Interviewer: The target is a RICIN domain-containing protein from Nonomuraea, possibly just one domain of it: MTPVSLLRRLTCLIAAAGLSLGLASSAQATTMLKADPNPAVWSWVDENRTYKIDNVVTGGHLVPEGWGLNSTEGLPIYSAVSDAGNGWKFQQRRHSDGWAYHQIKNIHTNRCIKPGPLGGLNRTLVIQVACNTSDSSQYWRVERSPYNRDEVQFVNHSSGEAFRPWTDVNVDQWVFLTNPGVRATYWALDAV

The starting design is a 64-residue minibinder: MAKNMTAREIVRAFAAFMKENRKTLSPEEVVDTFLARYGLTDDEFLRIYDEVDRENNEGGRDDD

Predicted starting complex, target first:
């Protein structure tokens, strides 16, 4: 779990950030799951735990659109200022090309996420849909940042792209798929 | 008008516009209306985004 001390990470450059329990815990958590062939690849997520997912650039919270409506089928997910709706499970485990992939499901809508329609500037939105274990586009690998072991990006099995907020400002905004490895494609996972 | 703004200022203005309009306009409408208002083409706006992303990638690696 990423502790509250992440807030101090902006100053924790000092000792607290660099050497604290976070480093050891992350490494151990990574090795408790089925081993991945690439050390930058990370499939340590616990299928029985709920996670909060927060953007490393904006601090925005990953949430589903339309929460509270009768149906959210096909509605986007987005990055929000409010944490309400930020509860995700990683389910299923598909091994492909030496990687572990998972469906990402919201605990409130019970829907899995996948690439959606274009949303301007030729950018693909991410939508929520009924979970379908046969739909490869609902599968994402959790890939660790090569620069910060506590950050991950979610790379789509079908497209090879990763999602990020539309801007680097913390406002309620859509996410879109782009090339992996941009700073804004990284997210913090916090087990709840 | 956009000529007097930095890339970050343009992205900040877009974020504010999106915050105000995302519930009533589609993503395409938000983009198209903003670009028309600021006199930007798609390609110009994408280059602005790339510049901001590049800066964030560099800034995200705190100096040592």
């Amino acid at each position: 779990m990423t502790p509250v001390s992440l807030l101090r990470r902006l100053t924790c450059l000092i000792a607290a950030a660099g050497l604290s329990l976070g480093l050891a815990s992350s490494a151990q958590a990574t090795t408790m799951l089925k081993a991945d062939p690439n050390p930058a690849v990370w499939s340590w997520v616990d299928e029985n735990r709920t996670y909060k997912i927060d953007n490393v650039v904006t601090g925005g919270h990953l949430v589903p659109e339309g929460w509270g409506l009768n149906s959210t089928e096909g509605l986007p997910i987005y990055s929000a200022v409010s944490d309400a709706g930020n509860g995700w499970k990683f389910q299923q485990r598909r091994h492909s090309d030496g990687w572990a992939y998972h469906q990402i499901k919201n605990i409130h809508t019970n829907r899995c996420i996948k690439p959606g329609p274009l949303g301007g500037l030729n950018r693909t939105l991410v939508i929520q849909v009924a979970c379908n274990t046969s739909d490869s586009s609902q599968y994402w690998r959790v890939e660790r940042s090569p620069y910060n072991r506590d950050e991950v990006q979610f790379v789509n099995h079908s497209s090879g792209e990763a999602f990020r907020p539309w801007t680097d400002v913390n406002v309620d905004q859509w996410v879109f798929l782009t090339n992996p490895g941009v700073r804004a494609t990284y997210w913090a996972l916090d087990a709840v | 008008m956009a000529k007097n703004m930095t890339a970050r200022e343009i992205v900040r203005a877009f974020a504010a516009f999106m915050k105000e309009n995302r519930k009533t306009l589609s993503p395409e409408e938000v983009v198209d209306t903003f670009l028309a208002r600021y006199g930007l083409t798609d390609d110009e706006f994408l280059r602005i985004y790339d510049e901001v992303d590049r800066e964030n990638n560099e800034g995200g690696r705190d100096d040592d």

Where do they meet?

Designer: Mostly at two target stretches, Trp166 to Trp174 and Gly119 to Leu125, which mix hydrophobic and charged side chains. The binder's first helix lies along the former, its second reaches Trp174 and Leu121, and its third runs past Leu121, Arg123 and Asp168. All structures and outcomes here are computed, and none is confirmed by measurement.

Interviewer: Each trial modifies the baseline, the leading design at that point. What does p.Met18Phe + p.Leu35Ile + p.Arg61Tyr do?

Designer: The modelled interface deteriorates sharply, and no reliable placement emerges. The binder's Met18 originally nestles against the target's Trp166, Gln173 and Trp174, where a rigid ring may not fit. But Leu35, near target Leu121, and Arg61, against target Tyr147, also change, so the cause is uncertain.

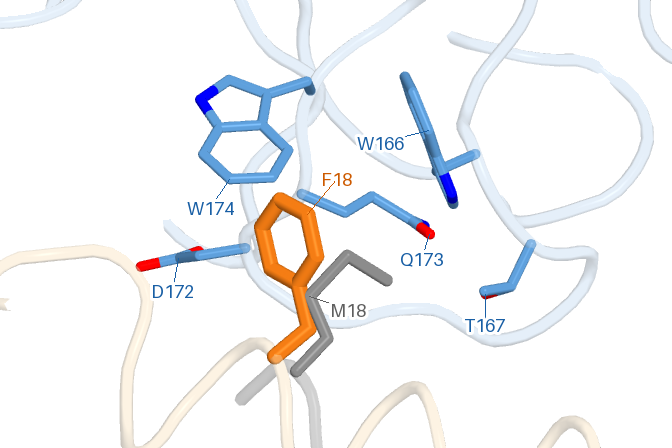
The replacement p.Met18Phe beside target Trp166, Gln173 and Trp174, with the old side chain gray, the new one orange and target residues blue. Here and below, any dashes link polar atoms that lie close in one sampled model; the text counts only contacts that most of the models share.

Interviewer: And p.Ala15Phe + p.Tyr49Trp?

Designer: It is predicted to bind far more weakly, with no trustworthy pose. In the baseline, Ala15 of helix 1 rests on target Thr167 and Val169, while Tyr49 of helix 3 contacts target Arg123 and hydrogen-bonds to the Trp166 backbone. Either larger ring could crowd its site.

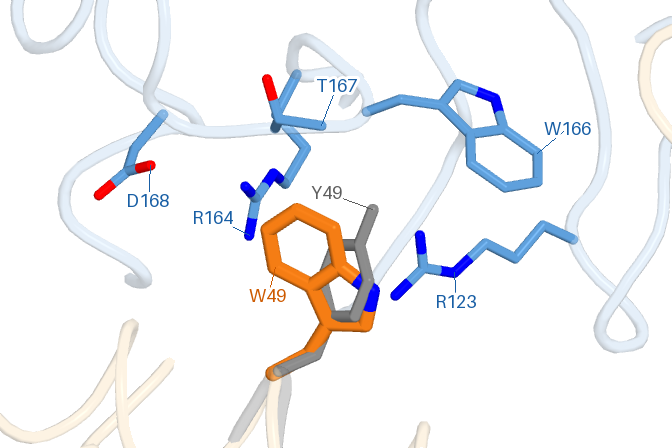
The replacement p.Tyr49Trp, laid onto the earlier pose, near target Arg123 and Trp166.

Interviewer: What about p.Ala15Asn + p.Asn57Met?

Designer: The modelled interaction gets much weaker, and the docking is unresolved. Asparagine may be too large for alanine's spot, and methionine's side chain cannot replicate the hydrogen bond from binder Asn57 to the target's Arg183 backbone.

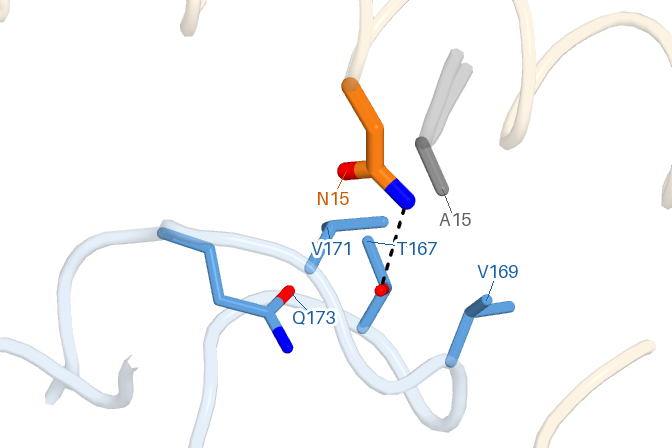
The replacement p.Ala15Asn near target Thr167, Val169 and Val171.

Interviewer: How does p.Arg12Thr + p.Ala15Met + p.Asp42Phe fare?

Designer: Predicted binding is far weaker, again without a dependable structure. The original Arg12 leans on target Val169, and Asp42 on target Leu121. This is another failure with a larger residue 15, which suggests limited room, though other replacements always accompany it.

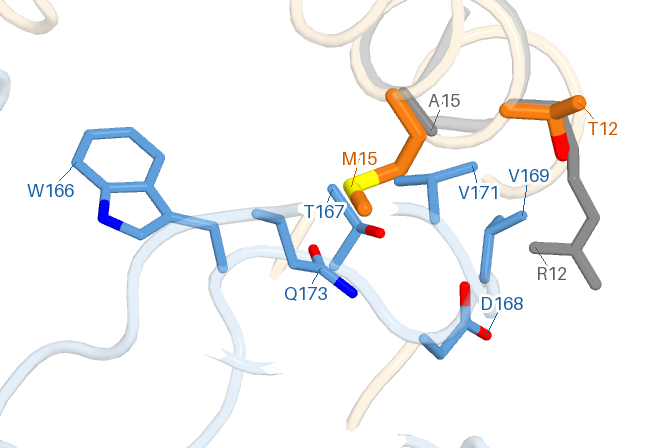
The replacements p.Ala15Met and p.Arg12Thr, laid onto the earlier pose, near target Thr167 and Val169.

Interviewer: What comes of p.Leu35Arg + p.Phe45Trp + p.Tyr49Lys?

Designer: A large deterioration of the modelled interface, leaving the binder's position uncertain. Its Leu35 and Phe45 both border target Leu121, which may not welcome added charge or bulk. Lys49 would also bring a positive charge toward target Arg123.

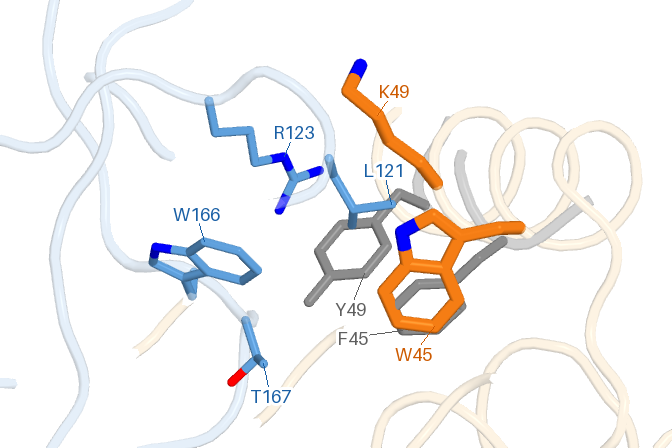
The replacements p.Tyr49Lys and p.Phe45Trp, laid onto the earlier pose, near target Leu121 and Arg123.

Interviewer: And p.Tyr49Glu + p.Asp63Ile?

Designer: The modelled interaction gets stronger, and this becomes the baseline. Glu49 gives up tyrosine's contacts with target Trp166 but forms a salt bridge with target Arg123. Residue 63, in the binder's tail, makes no lasting contact either way. Charge pairing is the likelier explanation, although it is not tested alone.

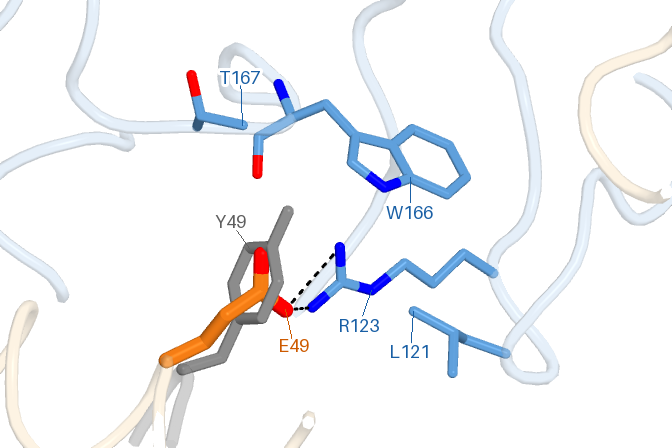
The replacement p.Tyr49Glu beside target Arg123 and Trp166.

Interviewer: What follows from p.Met18Ile + p.Asp64Asn?

Designer: It is predicted to bind more tightly, so both replacements are kept. Ile18 retains methionine's target partners, Trp166, Gln173 and Trp174, and binder Pro27 gains contact with Trp166. A compact, branched side chain may settle better there. Residue 64 has no stable partner, though it loses a negative charge, which could also matter.

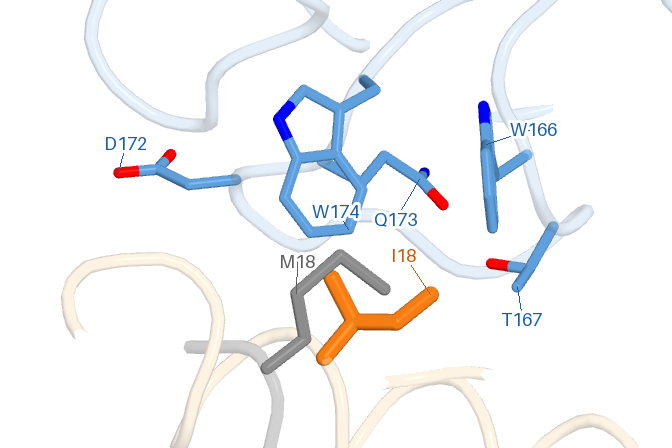
The replacement p.Met18Ile among target Trp166, Gln173 and Trp174.

Interviewer: What does p.Ser26Arg + p.Leu46Lys change?

Designer: The modelled interaction holds about level, and the baseline stays. Binder loop residue 26 only grazes target Trp174 in either form. Lys46 loses leucine's contact with target Leu121, the binder shifts, and its Glu28 leaves target Gly120. Those contacts appear dispensable here.

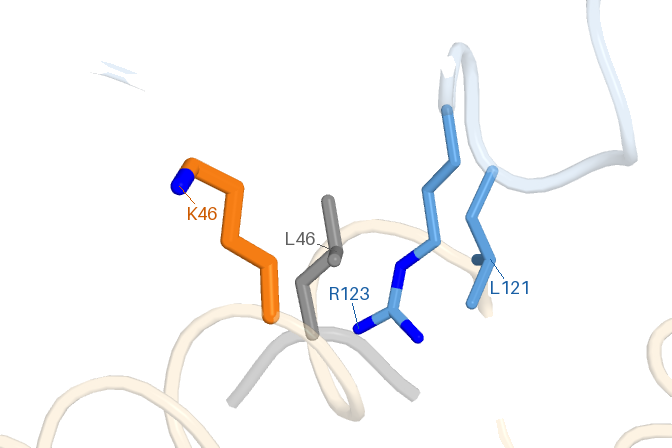
The replacement p.Leu46Lys near target Leu121 and Arg123.

Interviewer: And p.Phe14Ile + p.Asn57Gln?

Designer: Predicted binding is essentially unchanged, so neither is adopted. Phe14 lies against target Trp166 and Thr167, whereas the smaller Ile14 merely brushes Thr167, and binder Pro27 loses Trp166 as the pose moves. The longer Gln57 hydrogen-bonds to the target backbone at Gly181 as well as Arg183. Losses and gains may cancel.

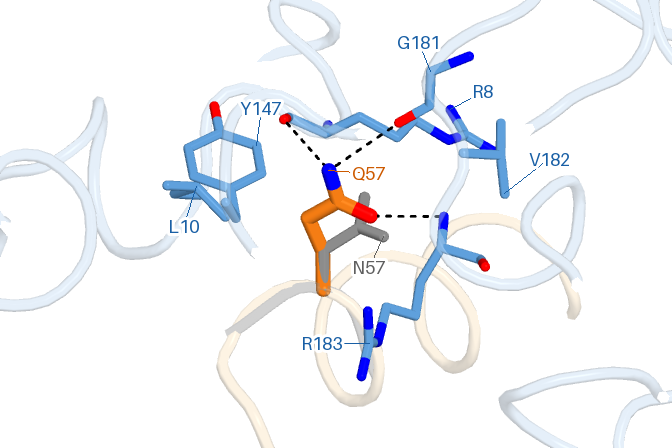
The replacement p.Asn57Gln near target Gly181 and Arg183, with the old binder laid onto the new pose.

Interviewer: How about p.Ala15Gly + p.Arg22Phe + p.Arg61Leu?

Designer: The modelled interface deteriorates. Phe22, in the loop after helix 1, still meets target Tyr78, Asp172 and Trp174, but cannot form arginine's salt bridge with Glu65. Gly15 scarcely reaches target Thr167, Val169 and Val171, and Leu61 loses target Tyr147. Any of these could outweigh binder Arg12's gained contact with Val169.

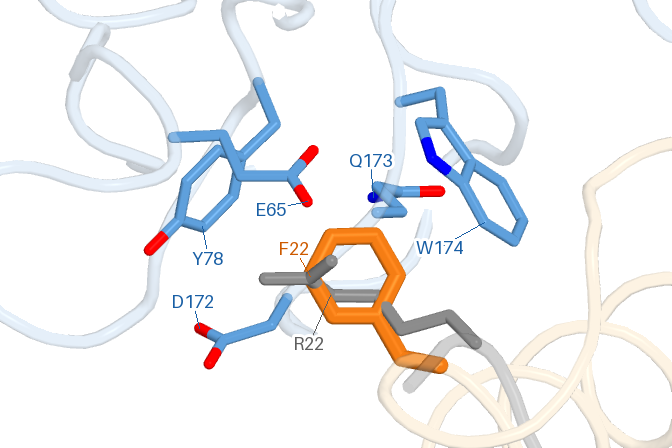
The replacement p.Arg22Phe near target Glu65, Tyr78 and Trp174.

Interviewer: What happens with p.Ala15Ser + p.Glu28Arg + p.Asp53Glu?

Designer: The modelled interface improves, giving a new baseline with a shifted pose. Ser15, still small, touches target Val171 and hydrogen-bonds to the Asp172 backbone. Binder Val11, Ile18 and Lys19 gain contacts with target Val169, Tyr78 and Asp172, respectively.

There are costs. Arg28 only skims the target loop where glutamate made a backbone hydrogen bond with Gly119. Glu53 exchanges a salt bridge with target Arg164 for a position near the like-charged Asp168. Binder Arg8 loses its bridge to Asp168, and Ile18 leaves Trp166. The reseating of helix 1 may compensate, but no single replacement can be credited.

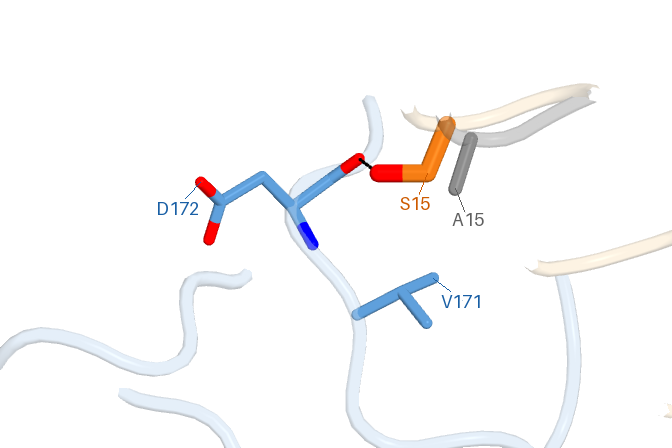
The replacement p.Ala15Ser beside target Val171 and Asp172, with the old binder laid onto the new pose.

Interviewer: And p.Lys19Ser + p.Arg22Ile?

Designer: This variant is predicted to bind more weakly. Binder Lys19 loses its salt bridge to target Asp172, and Arg22 its bridge to Glu65 and hydrogen bond to Tyr78. Ser19 and Ile22 still touch the target, but the pose moves and Ser15's hydrogen bond goes. Neutral contact seems a poor substitute for these charge pairs.

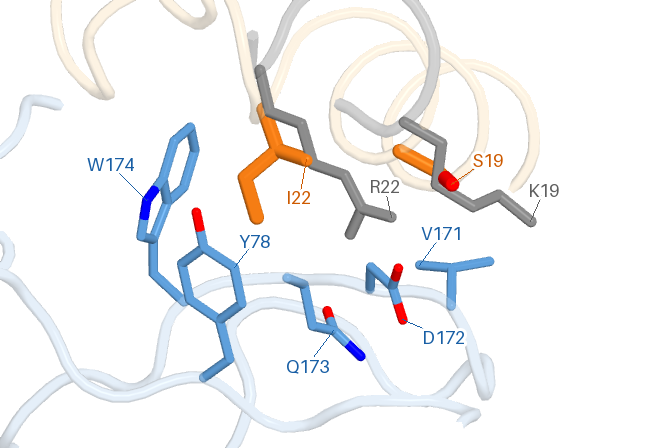
The replacements p.Arg22Ile and p.Lys19Ser near target Tyr78, Val171 and Asp172, with the old binder laid onto the new pose.

Interviewer: What is the effect of p.Leu46Pro + p.Glu53Asp?

Designer: The modelled interaction gets weaker. Asp53 recovers the salt bridge with target Arg164, and binder Arg8 regains Asp168, yet the shift costs Ser15 its hydrogen bond and Ile18 its contact with target Tyr78. Residue 46 is marginal to the interface in both forms, but proline could disturb helix 3.

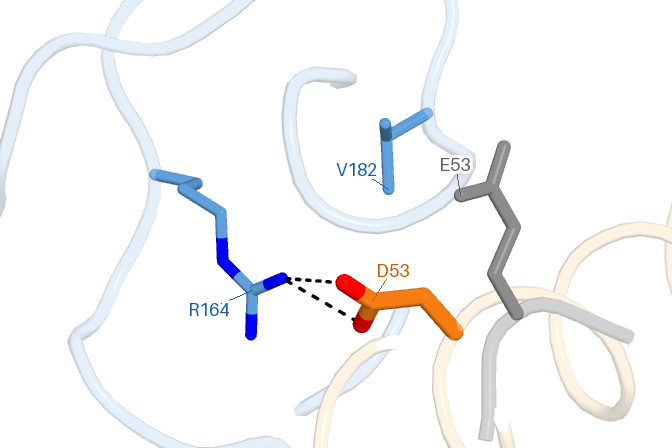
The replacement p.Glu53Asp near target Arg164 and Val182, with the old binder laid onto the new pose.

Interviewer: And p.Lys19Ser + p.Glu53Asp?

Designer: Here too the modelled interface deteriorates. The same bridges return and the same helix 1 contacts vanish, while Ser19 forfeits the bridge to target Asp172. Aspartate at 53 may favor the earlier seating, although the Ser15 bond also disappears in the previous Ser19 variant, which keeps Glu53.

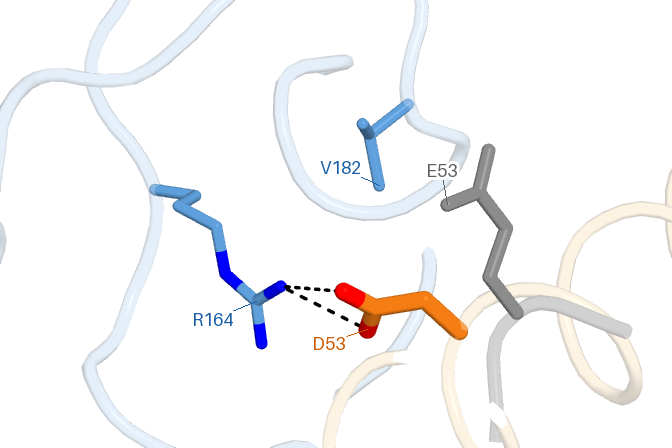
The replacement p.Glu53Asp beside target Arg164 and Val182, with the old binder laid onto the new pose.

Interviewer: What about p.Arg28Tyr + p.Leu35Lys + p.Glu53Met?

Designer: Predicted binding weakens. Binder residues 28 and 35 remain at the fringes of target Leu118 to Leu121, Met53 removes the like charge near target Asp168, and binder Val11, Phe14 and Val31 gain contacts. The contacts do not explain this loss.

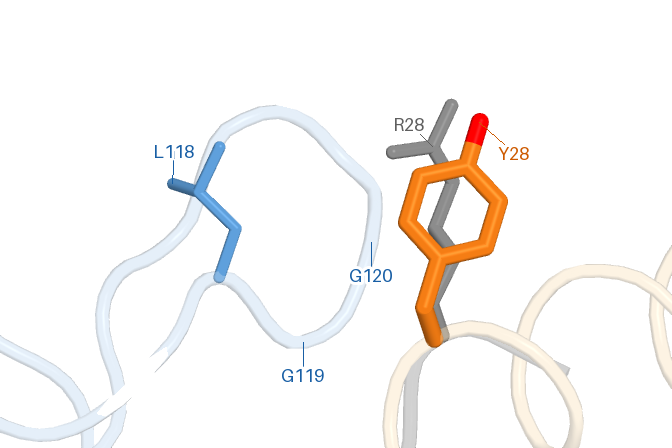
The replacement p.Arg28Tyr near target Leu118, Gly119 and Gly120.

Interviewer: Which design comes out ahead overall?

Designer: The one carrying p.Ala15Ser + p.Met18Ile + p.Glu28Arg + p.Tyr49Glu + p.Asp53Glu + p.Asp63Ile + p.Asp64Asn. It has a confidently modelled interface and is predicted to bind much more tightly than the start.

Its sequence is: MAKNMTAREIVRAFSAFIKENRKTLSPREVVDTFLARYGLTDDEFLRIEDEVERENNEGGRDIN

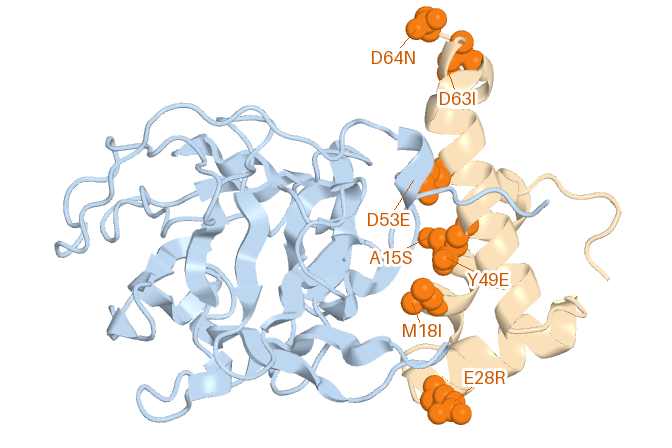
The whole final complex, with the target pale blue, the binder pale orange and side chains that differ from the start as orange spheres.

Interviewer: So what does this target want from a binder?

Designer: The predictions favor a hydrophobic center bordered by matched charges. Binder Ile18, Pro27, Val30 and Val31 gather around target Trp174, Phe14 meets Trp166, Val11 and Val52 meet Val169, and Val31 and Phe45 cover Leu121. At the edges, they favor positive binder residues at 19 and 22, facing Asp172 and Glu65, and a negative one at 49, facing Arg123. Position 15 seems to need a small side chain, with serine able to reach the Asp172 backbone.

Since replacements come in groups, the cautions are inferences: avoid bulk at 15, an aromatic ring at 18, neutral residues at 19 and 22, and lysine or tryptophan at 49. At 53, the predictions favor designs that keep glutamate despite the nearby Asp168, so a salt bridge is best judged by what happens across the whole interface.